The target was the DNA-directed RNA polymerase subunit Rpo5 from Pyrobaculum aerophilum: MSRISLGVKEVTVIPREEAKELLKRMKLRPWQLPWIRASDPLAQKAGAKPGDVLKIVRESPTAGEAVVYRLVVPG

The starting binder was an antibody Fv: VH: QVQLVESGGGVVQPGRSLRLSCAASGFTFDNYDMHWVRQAPGKGLEWVAVIYDLLPKQYYTDSVKGRFTISRDNSKNTLYLQMNTLRAEDTAVYYCAREDRKQGKIAYYALDVWGKGTTVTVSS VL: DIQMTQSPSSLSASVGDRVTITCRASQSIGSYLNWYQQKPGKAPKLLIYAASRLQSGVPSRFSGSGSGTDFTLTISSLQPEDFATYYCQQDRDYLLTFGGGTKVEIK

Predicted structure:
């Protein structure tokens, strides 16, 4: 059981079209996203491979939910 | 309608170079990670290389590292394999393949579209 | 690297037979296992993904099972068009690997 998964409501790989729309809206290149390794338990839980964008929904005491996006990298 | 067509194969001497092309049509090429897979005569399938849509990185099977370069030109919907310092063991049919994303709660992937292949023969 | 061991390397069968092909991974790959069919002189064709999920357009006589390290492709009633070579392929790692293939021949 991974302690990293505590407080995480959802972890999914987002479709590439959706990822591109997100990056355009954020005005970022893909590699400017924070990274997560493919071996990370959260990445593995979602079936993520290098080159995917992982969406992580966490519980937030103030906002109810917080959404974080990560680029999946090897390792 | 979804189609991949390889070209550029031929017969070459050891130590020479060859560039393969893979023309994509019928889908949004930019959105897919792409692979090369080869098959030596009478042998099984061997994965060669991958190039990603979003990750600026390429990976290769060990036997081709430093000699082969995978690249893509999204404006031309074309995947490439530059093969330098060719060896007899590189003799194979080379396939390009599209990696399909099986979206869901857990993501799964498979090589769902393959080209017809192009033959590379390396012999003295 | 994750090694994929496929057995048998070849088999002979008659139309109507039930055919079972196995694939073993050198380490656990969960359900990240695909099956491909290849006829002589043709490109491989995807049959099964995620160990057990049938690709669109593939006949229901094909089925896949297993998880972890041991996987099976089954053809419930072999048809003349099913004489081909079958490959498993792991998709757990970004460095993809294939099994050695199983050639299904007419008896």
């Amino acid at each position: 059981m991974s302690r990293i998964s505590l407080g995480v409501k959802e972890v999914t790989v987002i479709p590439r079209e959706e990822a591109k729309e997100l990056l355009k809206r954020m005005k970022l290149r893909p590699w400017q996203l924070p990274w997560i390794r493919a071996s990370d338990p959260l990445a593995q839980k979602a079936g993520a491979k290098p080159g995917d964008v992982l969406k992580i929904v966490r519980e937030s005491p103030t906002a109810g939910e917080a959404v974080v996006y990560r680029l999946v990298v090897p390792g | 309608q979804v189609q991949l067509v390889e070209s550029g194969g031929g017969v070459v001497q050891p130590g020479r170079s060859l560039r393969l092309s893979c023309a994509a049509s019928g889908f949004t090429f930019d959105n897919y990670d792409m692979h090369w897979v080869r098959q030596a005569p009478g042998k099984g399938l061997e994965w060669v290389a991958v190039i990603y849509d979003l990750l600026p990185k390429q990976y290769y099977t060990d036997s081709v590292k430093g000699r082969f370069t995978i690249s893509r030109d999204n404006s031309k919907n074309t995947l490439y394999l530059q093969m330098n310092t060719l060896r007899a063991e590189d003799t194979a049919v080379y396939y390009c393949a599209r990696e399909d994303r099986k979206q869901g709660k857990i993501a799964y992937y498979a090589l769902d579209v393959w080209g017809k292949g192009t033959t590379v023969t390396v012999s003295s | 690297d994750i090694q994929m061991t496929q057995s048998p390397s070849s088999l002979s069968a008659s139309v109507g037979d039930r055919v079972t092909i196995t694939c073993r991974a050198s380490q656990s790959i969960g359900s990240y296992l695909n099956w491909y069919q290849q006829k002589p002189g043709k490109a491989p064709k995807l049959l099964i993904y995620a160990a057990s999920r049938l690709q669109s357009g593939v006949p229901s006589r094909f089925s896949g099972s297993g998880s972890g390290t041991d996987f099976t492709l089954t053809i419930s009633s072999l048809q003349p068009e099913d004489f081909a070579t079958y490959y498993c392929q792991q998709d757990r790692d970004y460095l993809l690997t294939f099994g050695g293939g199983t050639k299904v021949e007419i008896k």

The site on Rpo5 mixed positive charges (R16, K20 and K49) with nonpolar surfaces (including V13, P15, P30, W31, P50 and P74). All three heavy-chain CDR loops reached it, while the light chain sat beside target G47, K49, P50 and P74. Residues are numbered sequentially along each chain, not by an antibody scheme. Every structure and binding outcome here was computed rather than measured.

## Trial 1: Heavy-chain 52, light-chain 55

Y to F at heavy-chain position 52, with Q to E at light-chain position 55, yielded a binder predicted to grip the target more firmly than the starting design. The CDR-H2 ring rested against target P50 with or without its hydroxyl, a natural pairing for proline's nonpolar face. Neither light-chain residue made lasting contact. Elsewhere, heavy-chain N31 and A107 gained packing against target E17 and G47, respectively. The credit could not be divided, and both edits entered the running best.

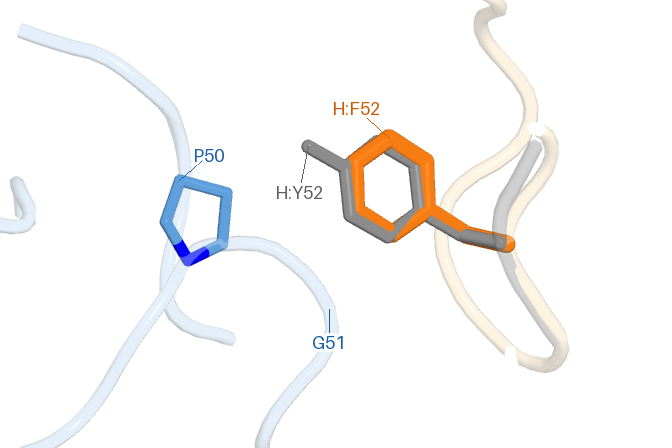
Y to F at heavy-chain position 52, with the old side chain gray, the new one orange, and target P50 and G51 blue. The close-ups each come from a single predicted structure, whose polar contacts are dashed; only those that persist from model to model count as bonds in the text.

## Trial 2: Heavy-chain 100

Modeling suggested that, with D to N at heavy-chain position 100, the binder roughly retained its affinity. This CDR-H3 residue had no stable partner on the target before or after, which may be why removing its charge mattered little. The running best kept D100.

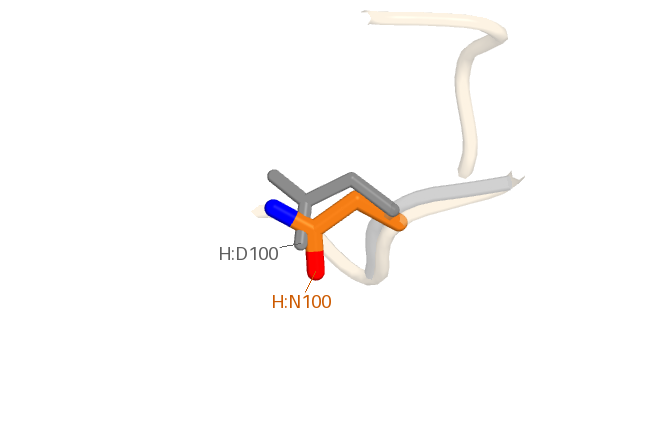
D to N at heavy-chain position 100, with no target residue near enough to draw.

## Trial 3: Light-chain 32

With Y to L at light-chain position 32, predicted binding stayed about level. The CDR-L1 tyrosine had only grazed target G47, so there was probably little to lose when leucine fell short of it. Heavy-chain I106 gained packing against target A46 and G47, while heavy-chain N31 left target E17 and light-chain D91 lost a backbone hydrogen bond to target K49. The edit was not kept.

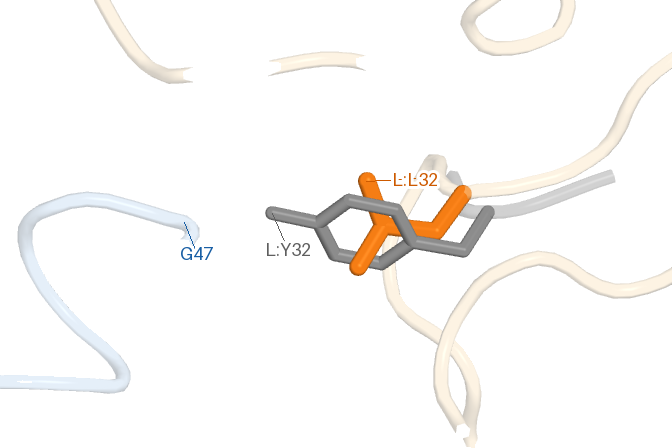
Y to L at light-chain position 32, beside target G47.

## Trial 4: Heavy-chain 53 and 56

Taken together, D to N at heavy-chain position 53 and P to L at heavy-chain position 56 appeared to strongly disfavor binding in the model. In CDR-H2, D53 had formed salt bridges with target R16 and K20, and P56 had leaned on target W31. The variant could not be placed reliably, so its contacts were unknown. Asparagine lacks aspartate's charge and leucine lacks proline's rigidity, and either loss could have been responsible. Both edits were dropped.

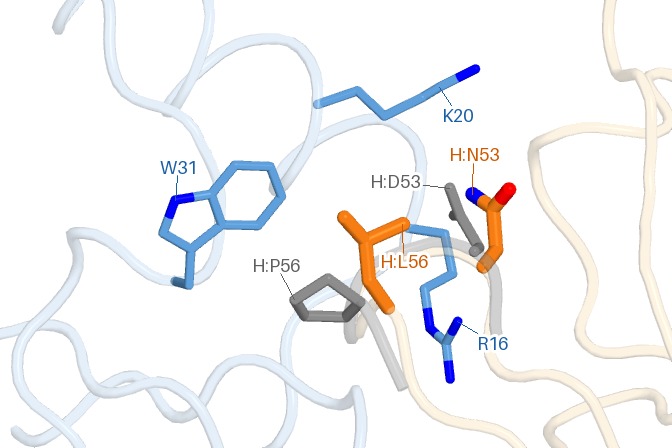
D to N at heavy-chain position 53 and P to L at 56, with target R16, K20 and W31.

## Trial 5: Heavy-chain 55

In this binder, L to A at heavy-chain position 55 sharply reduced predicted binding. Leucine had packed against target P50, and with alanine no convincing complex emerged. A methyl group probably could not cover the nonpolar surface that leucine had buried. The running best kept L55.

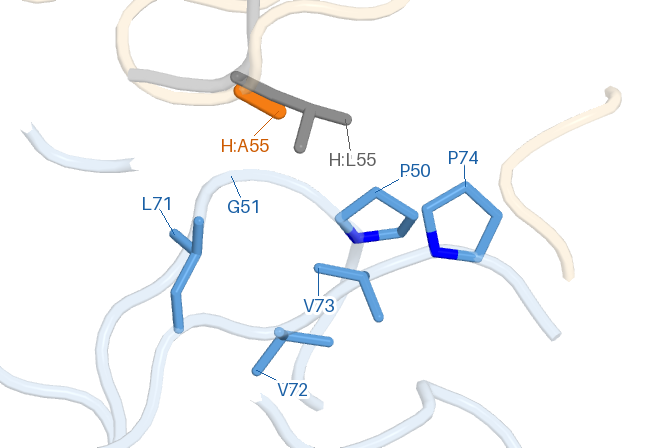
L to A at heavy-chain position 55, near target P50, G51 and L71 through P74.

## Trial 6: Light-chain 94

Y to F at light-chain position 94 yielded a binder expected to hold the target more firmly than the running best. Both rings lay against target P50 and P74, and the only contact change was that heavy-chain N31 stopped packing against target E17. The contacts therefore did not explain the gain, although a ring without a polar hydroxyl may have suited the prolines better. This CDR-L3 edit was carried forward.

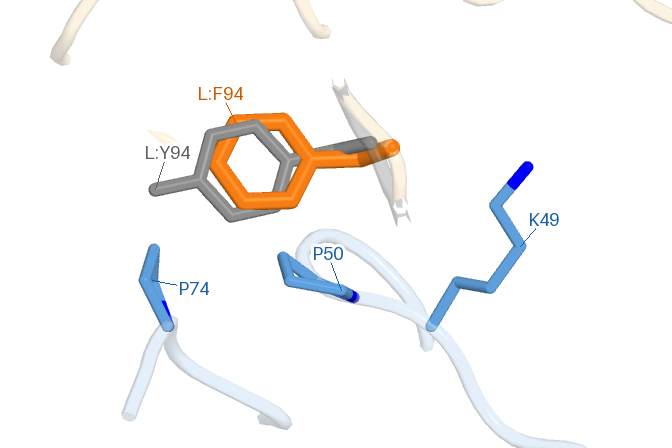
Y to F at light-chain position 94, with target K49, P50 and P74.

## Trial 7: Light-chain 94

Modeling suggested that, after F to D at light-chain position 94, the binder lost much of its affinity. Aspartate still met target P50 but no longer reached P74. The surroundings shifted too: heavy-chain L55 traded target L71 for P74, light-chain D91 lost its backbone hydrogen bond to target K49, and heavy-chain R101 left target V13 for a salt bridge with target D52, near the like-charged R16. Even with target K49 nearby, a small charged group seemed a poor substitute for a ring against prolines. F94 stayed.

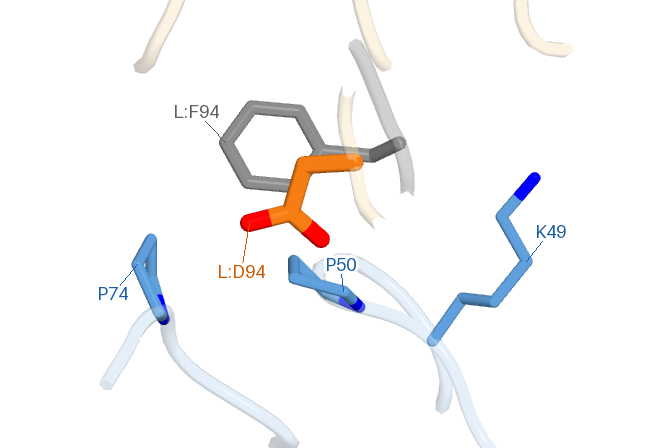
F to D at light-chain position 94, with target K49, P50 and P74.

## Trial 8: Heavy-chain 33

With D to M at heavy-chain position 33, predicted binding went down steeply. The CDR-H1 aspartate had formed a salt bridge with target R16, whereas the variant had no dependable placement. Methionine cannot balance arginine's charge, which suggested that this pairing helped anchor the binder. The edit was discarded.

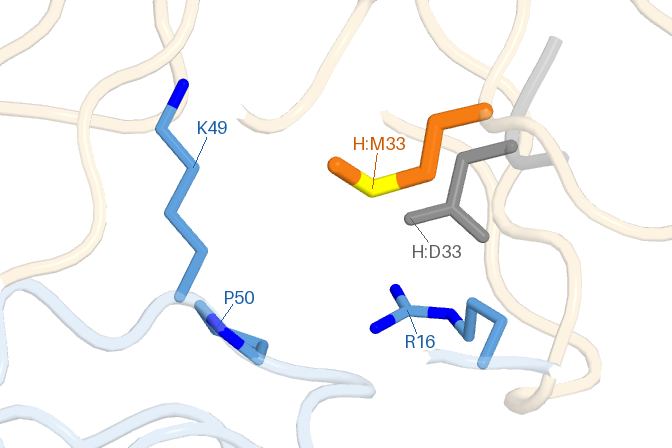
D to M at heavy-chain position 33, with target R16, K49 and P50.

## Trial 9: Heavy-chain 52, light-chain 94

As a pair, F to Y at heavy-chain position 52 and F to P at light-chain position 94 appeared highly unfavorable for computed binding. The restored tyrosine still met target P50. Proline also kept target P50 but lost P74, and heavy-chain L55 again moved from target L71 to P74. The resemblance to trial 7 hinted that the missing aromatic ring at 94 mattered, though the two edits were not separated. Neither was kept.

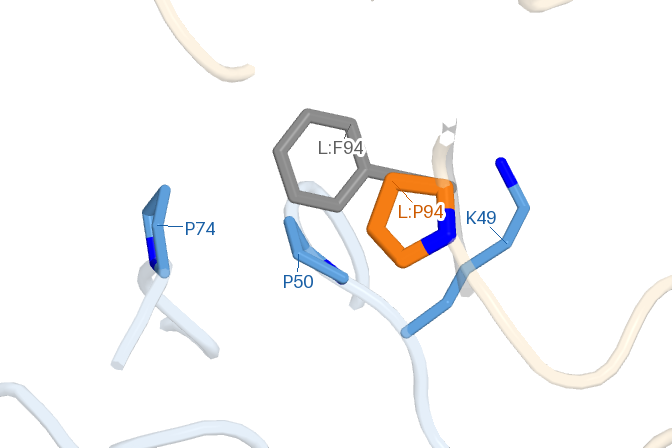
F to P at light-chain position 94, with target K49, P50 and P74.

## Trial 10: Heavy-chain 100 and 103

In this binder, D to G at heavy-chain position 100 plus Q to L at heavy-chain position 103 boosted predicted binding. Glutamine had only brushed target P15, while leucine packed against both V13 and P15, a good match for their nonpolar side chains. Position 100 still had no lasting contact, but glycine may have let CDR-H3 settle differently. In that loop, R101 gave up a hydrogen bond to the target V13 backbone and lay against target R16 despite their like charges, and A107 lost its packing with target G47. Either edit could have helped, and both joined the running best.

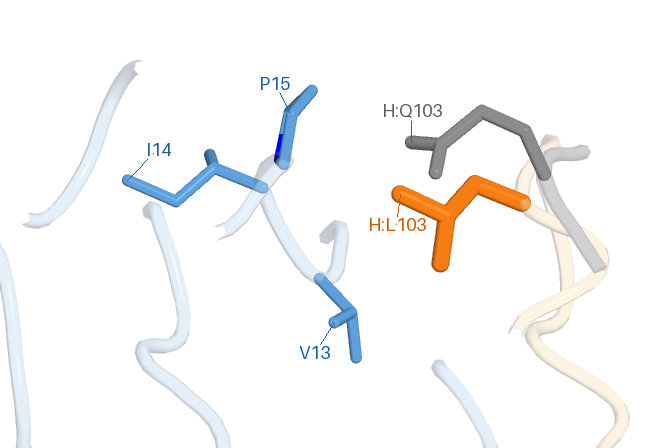
Q to L at heavy-chain position 103, with target V13, I14 and P15.

## Trial 11: Heavy-chain 54 and 109

L to K at heavy-chain position 54, with Y to V at heavy-chain position 109, yielded a binder predicted to grip far less firmly than the running best. L54 had nestled against target R16 and P30. Y109 had packed against target K49 and D52, hydrogen bonding to D52 and to the backbone of G47 and K49. No trustworthy arrangement was found for the variant. Lysine may have been repelled by R16, and valine had neither tyrosine's reach nor its hydroxyl. Both edits were left behind.

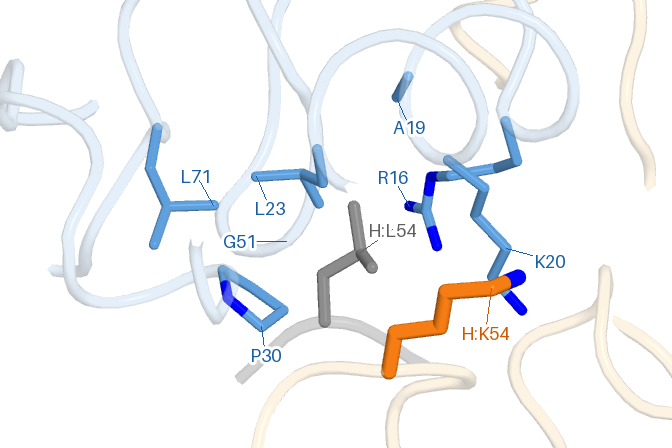
L to K at heavy-chain position 54, laid onto the earlier design's pose, near target R16, K20 and P30.

## Trial 12: Light-chain 32 and 93

Modeling suggested that, with Y to L at light-chain position 32 and D to E at light-chain position 93, the binder kept about the same affinity. Leucine again lost the faint contact with target G47, and either acid only skimmed target K49. Light-chain D91 gained a salt bridge with that lysine and heavy-chain N31 a hydrogen bond to target E17, while heavy-chain Y109 lost its bond to the target K49 backbone. These shifts may have offset one another. The running best was unchanged.

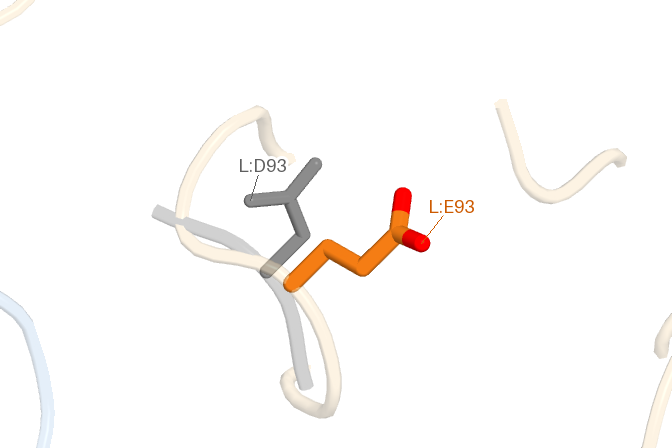
D to E at light-chain position 93, with no target residue near enough to draw.

## Trial 13: Heavy-chain 54 and 55

With L to P at heavy-chain position 54 and L to Q at heavy-chain position 55, computed binding fell a long way. L54 had covered target R16 and P30, and L55 had covered target P50, G51 and L71. The variant's position on the target was uncertain. Proline may have distorted CDR-H2, while glutamine brought a polar amide to a largely nonpolar surface. Both leucines stayed.

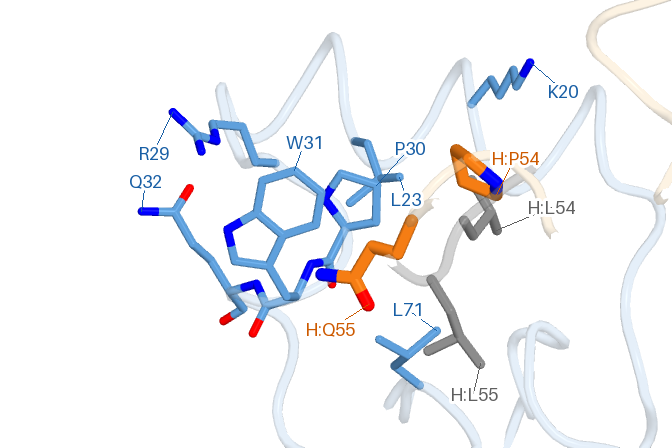
L to P at heavy-chain position 54 and L to Q at 55, laid onto the earlier design's pose, near target K20, P30, W31 and L71.

## Trial 14: Heavy-chain 107, light-chain 96

Taken together, A to Q at heavy-chain position 107 and L to W at light-chain position 96 appeared to weigh heavily against predicted binding. Glutamine preserved alanine's packing with target V13 and its backbone hydrogen bond with target A46, while tryptophan lost leucine's glancing contact with target K49. Elsewhere, heavy-chain L103 came away from target V13 and P15, and heavy-chain Y109 lost its bond to the target K49 backbone. Extra bulk at either position may have displaced part of CDR-H3. Neither edit was retained.

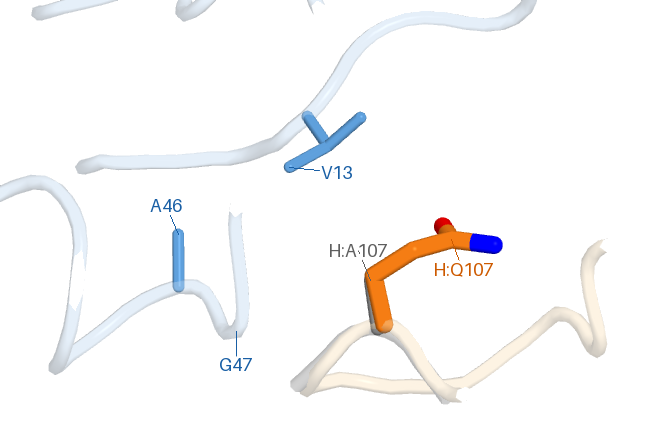
A to Q at heavy-chain position 107, with target V13, A46 and G47.

## Trial 15: Heavy-chain 53

In this binder, D to P at heavy-chain position 53 greatly reduced predicted binding. The edit removed the acid that bridged target R16 and K20, and no reliable complex resulted. As in trial 4, the lost charge was a plausible cause, though proline could also have strained the loop. D53 remained.

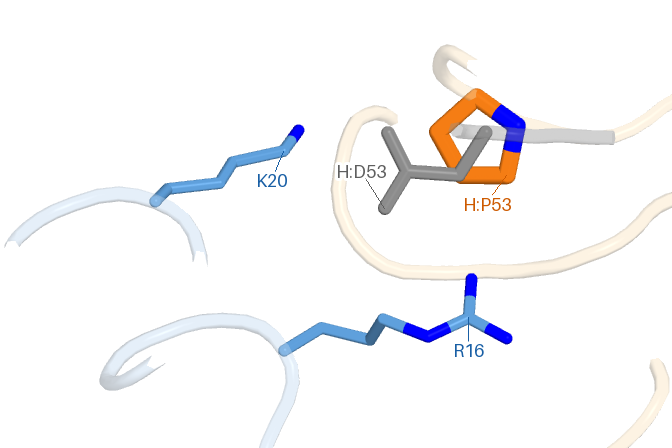
D to P at heavy-chain position 53, laid onto the earlier design's pose, with target R16 and K20.

## Trial 16: Heavy-chain 31

N to D at heavy-chain position 31 yielded a binder predicted to grip about as firmly as the running best. Both residues packed against target R16, and the hydrogen bond to target K20 became a salt bridge. However, the new charge also sat near the acidic target E17, and heavy-chain Y109 lost its bond to the target K49 backbone, possibly cancelling the benefit. The edit was not adopted.

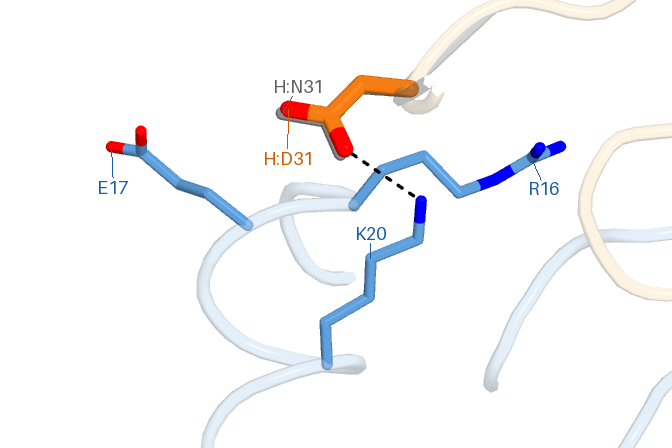
N to D at heavy-chain position 31, with target R16, E17 and K20.

## The overall best

The best design came from trial 10, with a confidently modeled interface and far better predicted binding than the start. Its heavy-chain edits were Y to F at position 52, D to G at position 100 and Q to L at position 103. Its light-chain edits were Q to E at position 55 and Y to F at position 94.

Its sequence was: VH: QVQLVESGGGVVQPGRSLRLSCAASGFTFDNYDMHWVRQAPGKGLEWVAVIFDLLPKQYYTDSVKGRFTISRDNSKNTLYLQMNTLRAEDTAVYYCAREGRKLGKIAYYALDVWGKGTTVTVSS VL: DIQMTQSPSSLSASVGDRVTITCRASQSIGSYLNWYQQKPGKAPKLLIYAASRLESGVPSRFSGSGSGTDFTLTISSLQPEDFATYYCQQDRDFLLTFGGGTKVEIK

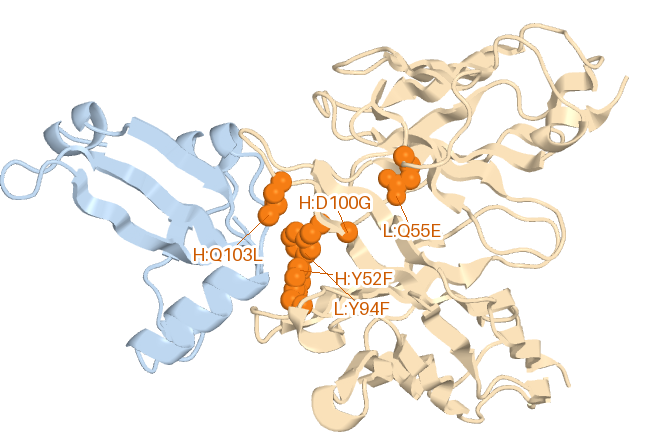
The whole final complex, with the target pale blue, the binder pale orange and side chains that differ from the start as orange spheres.

## What Rpo5 wanted from a binder

The predictions favored acids at heavy-chain 33, facing target R16, and heavy-chain 53, facing target R16 and K20. Around target K49, the best design kept heavy-chain E99 in a salt bridge and heavy-chain Y109 for packing and hydrogen bonds, although E99 was never edited and Y109 never alone.

Against the target's prolines, the predictions favored substantial nonpolar side chains. The clearest cases were phenylalanine at light-chain 94 and leucine at heavy-chain 55. Paired edits gave less direct support for heavy-chain F52, L54, P56 and L103.

The changes to avoid were removing those anchoring acids, making the proline-facing side chains smaller or more polar, and adding bulk at heavy-chain 107 and light-chain 96 together. Extra negative charge was no shortcut to predicted affinity: it brought little beside target E17 and cost a great deal against target P50 and P74.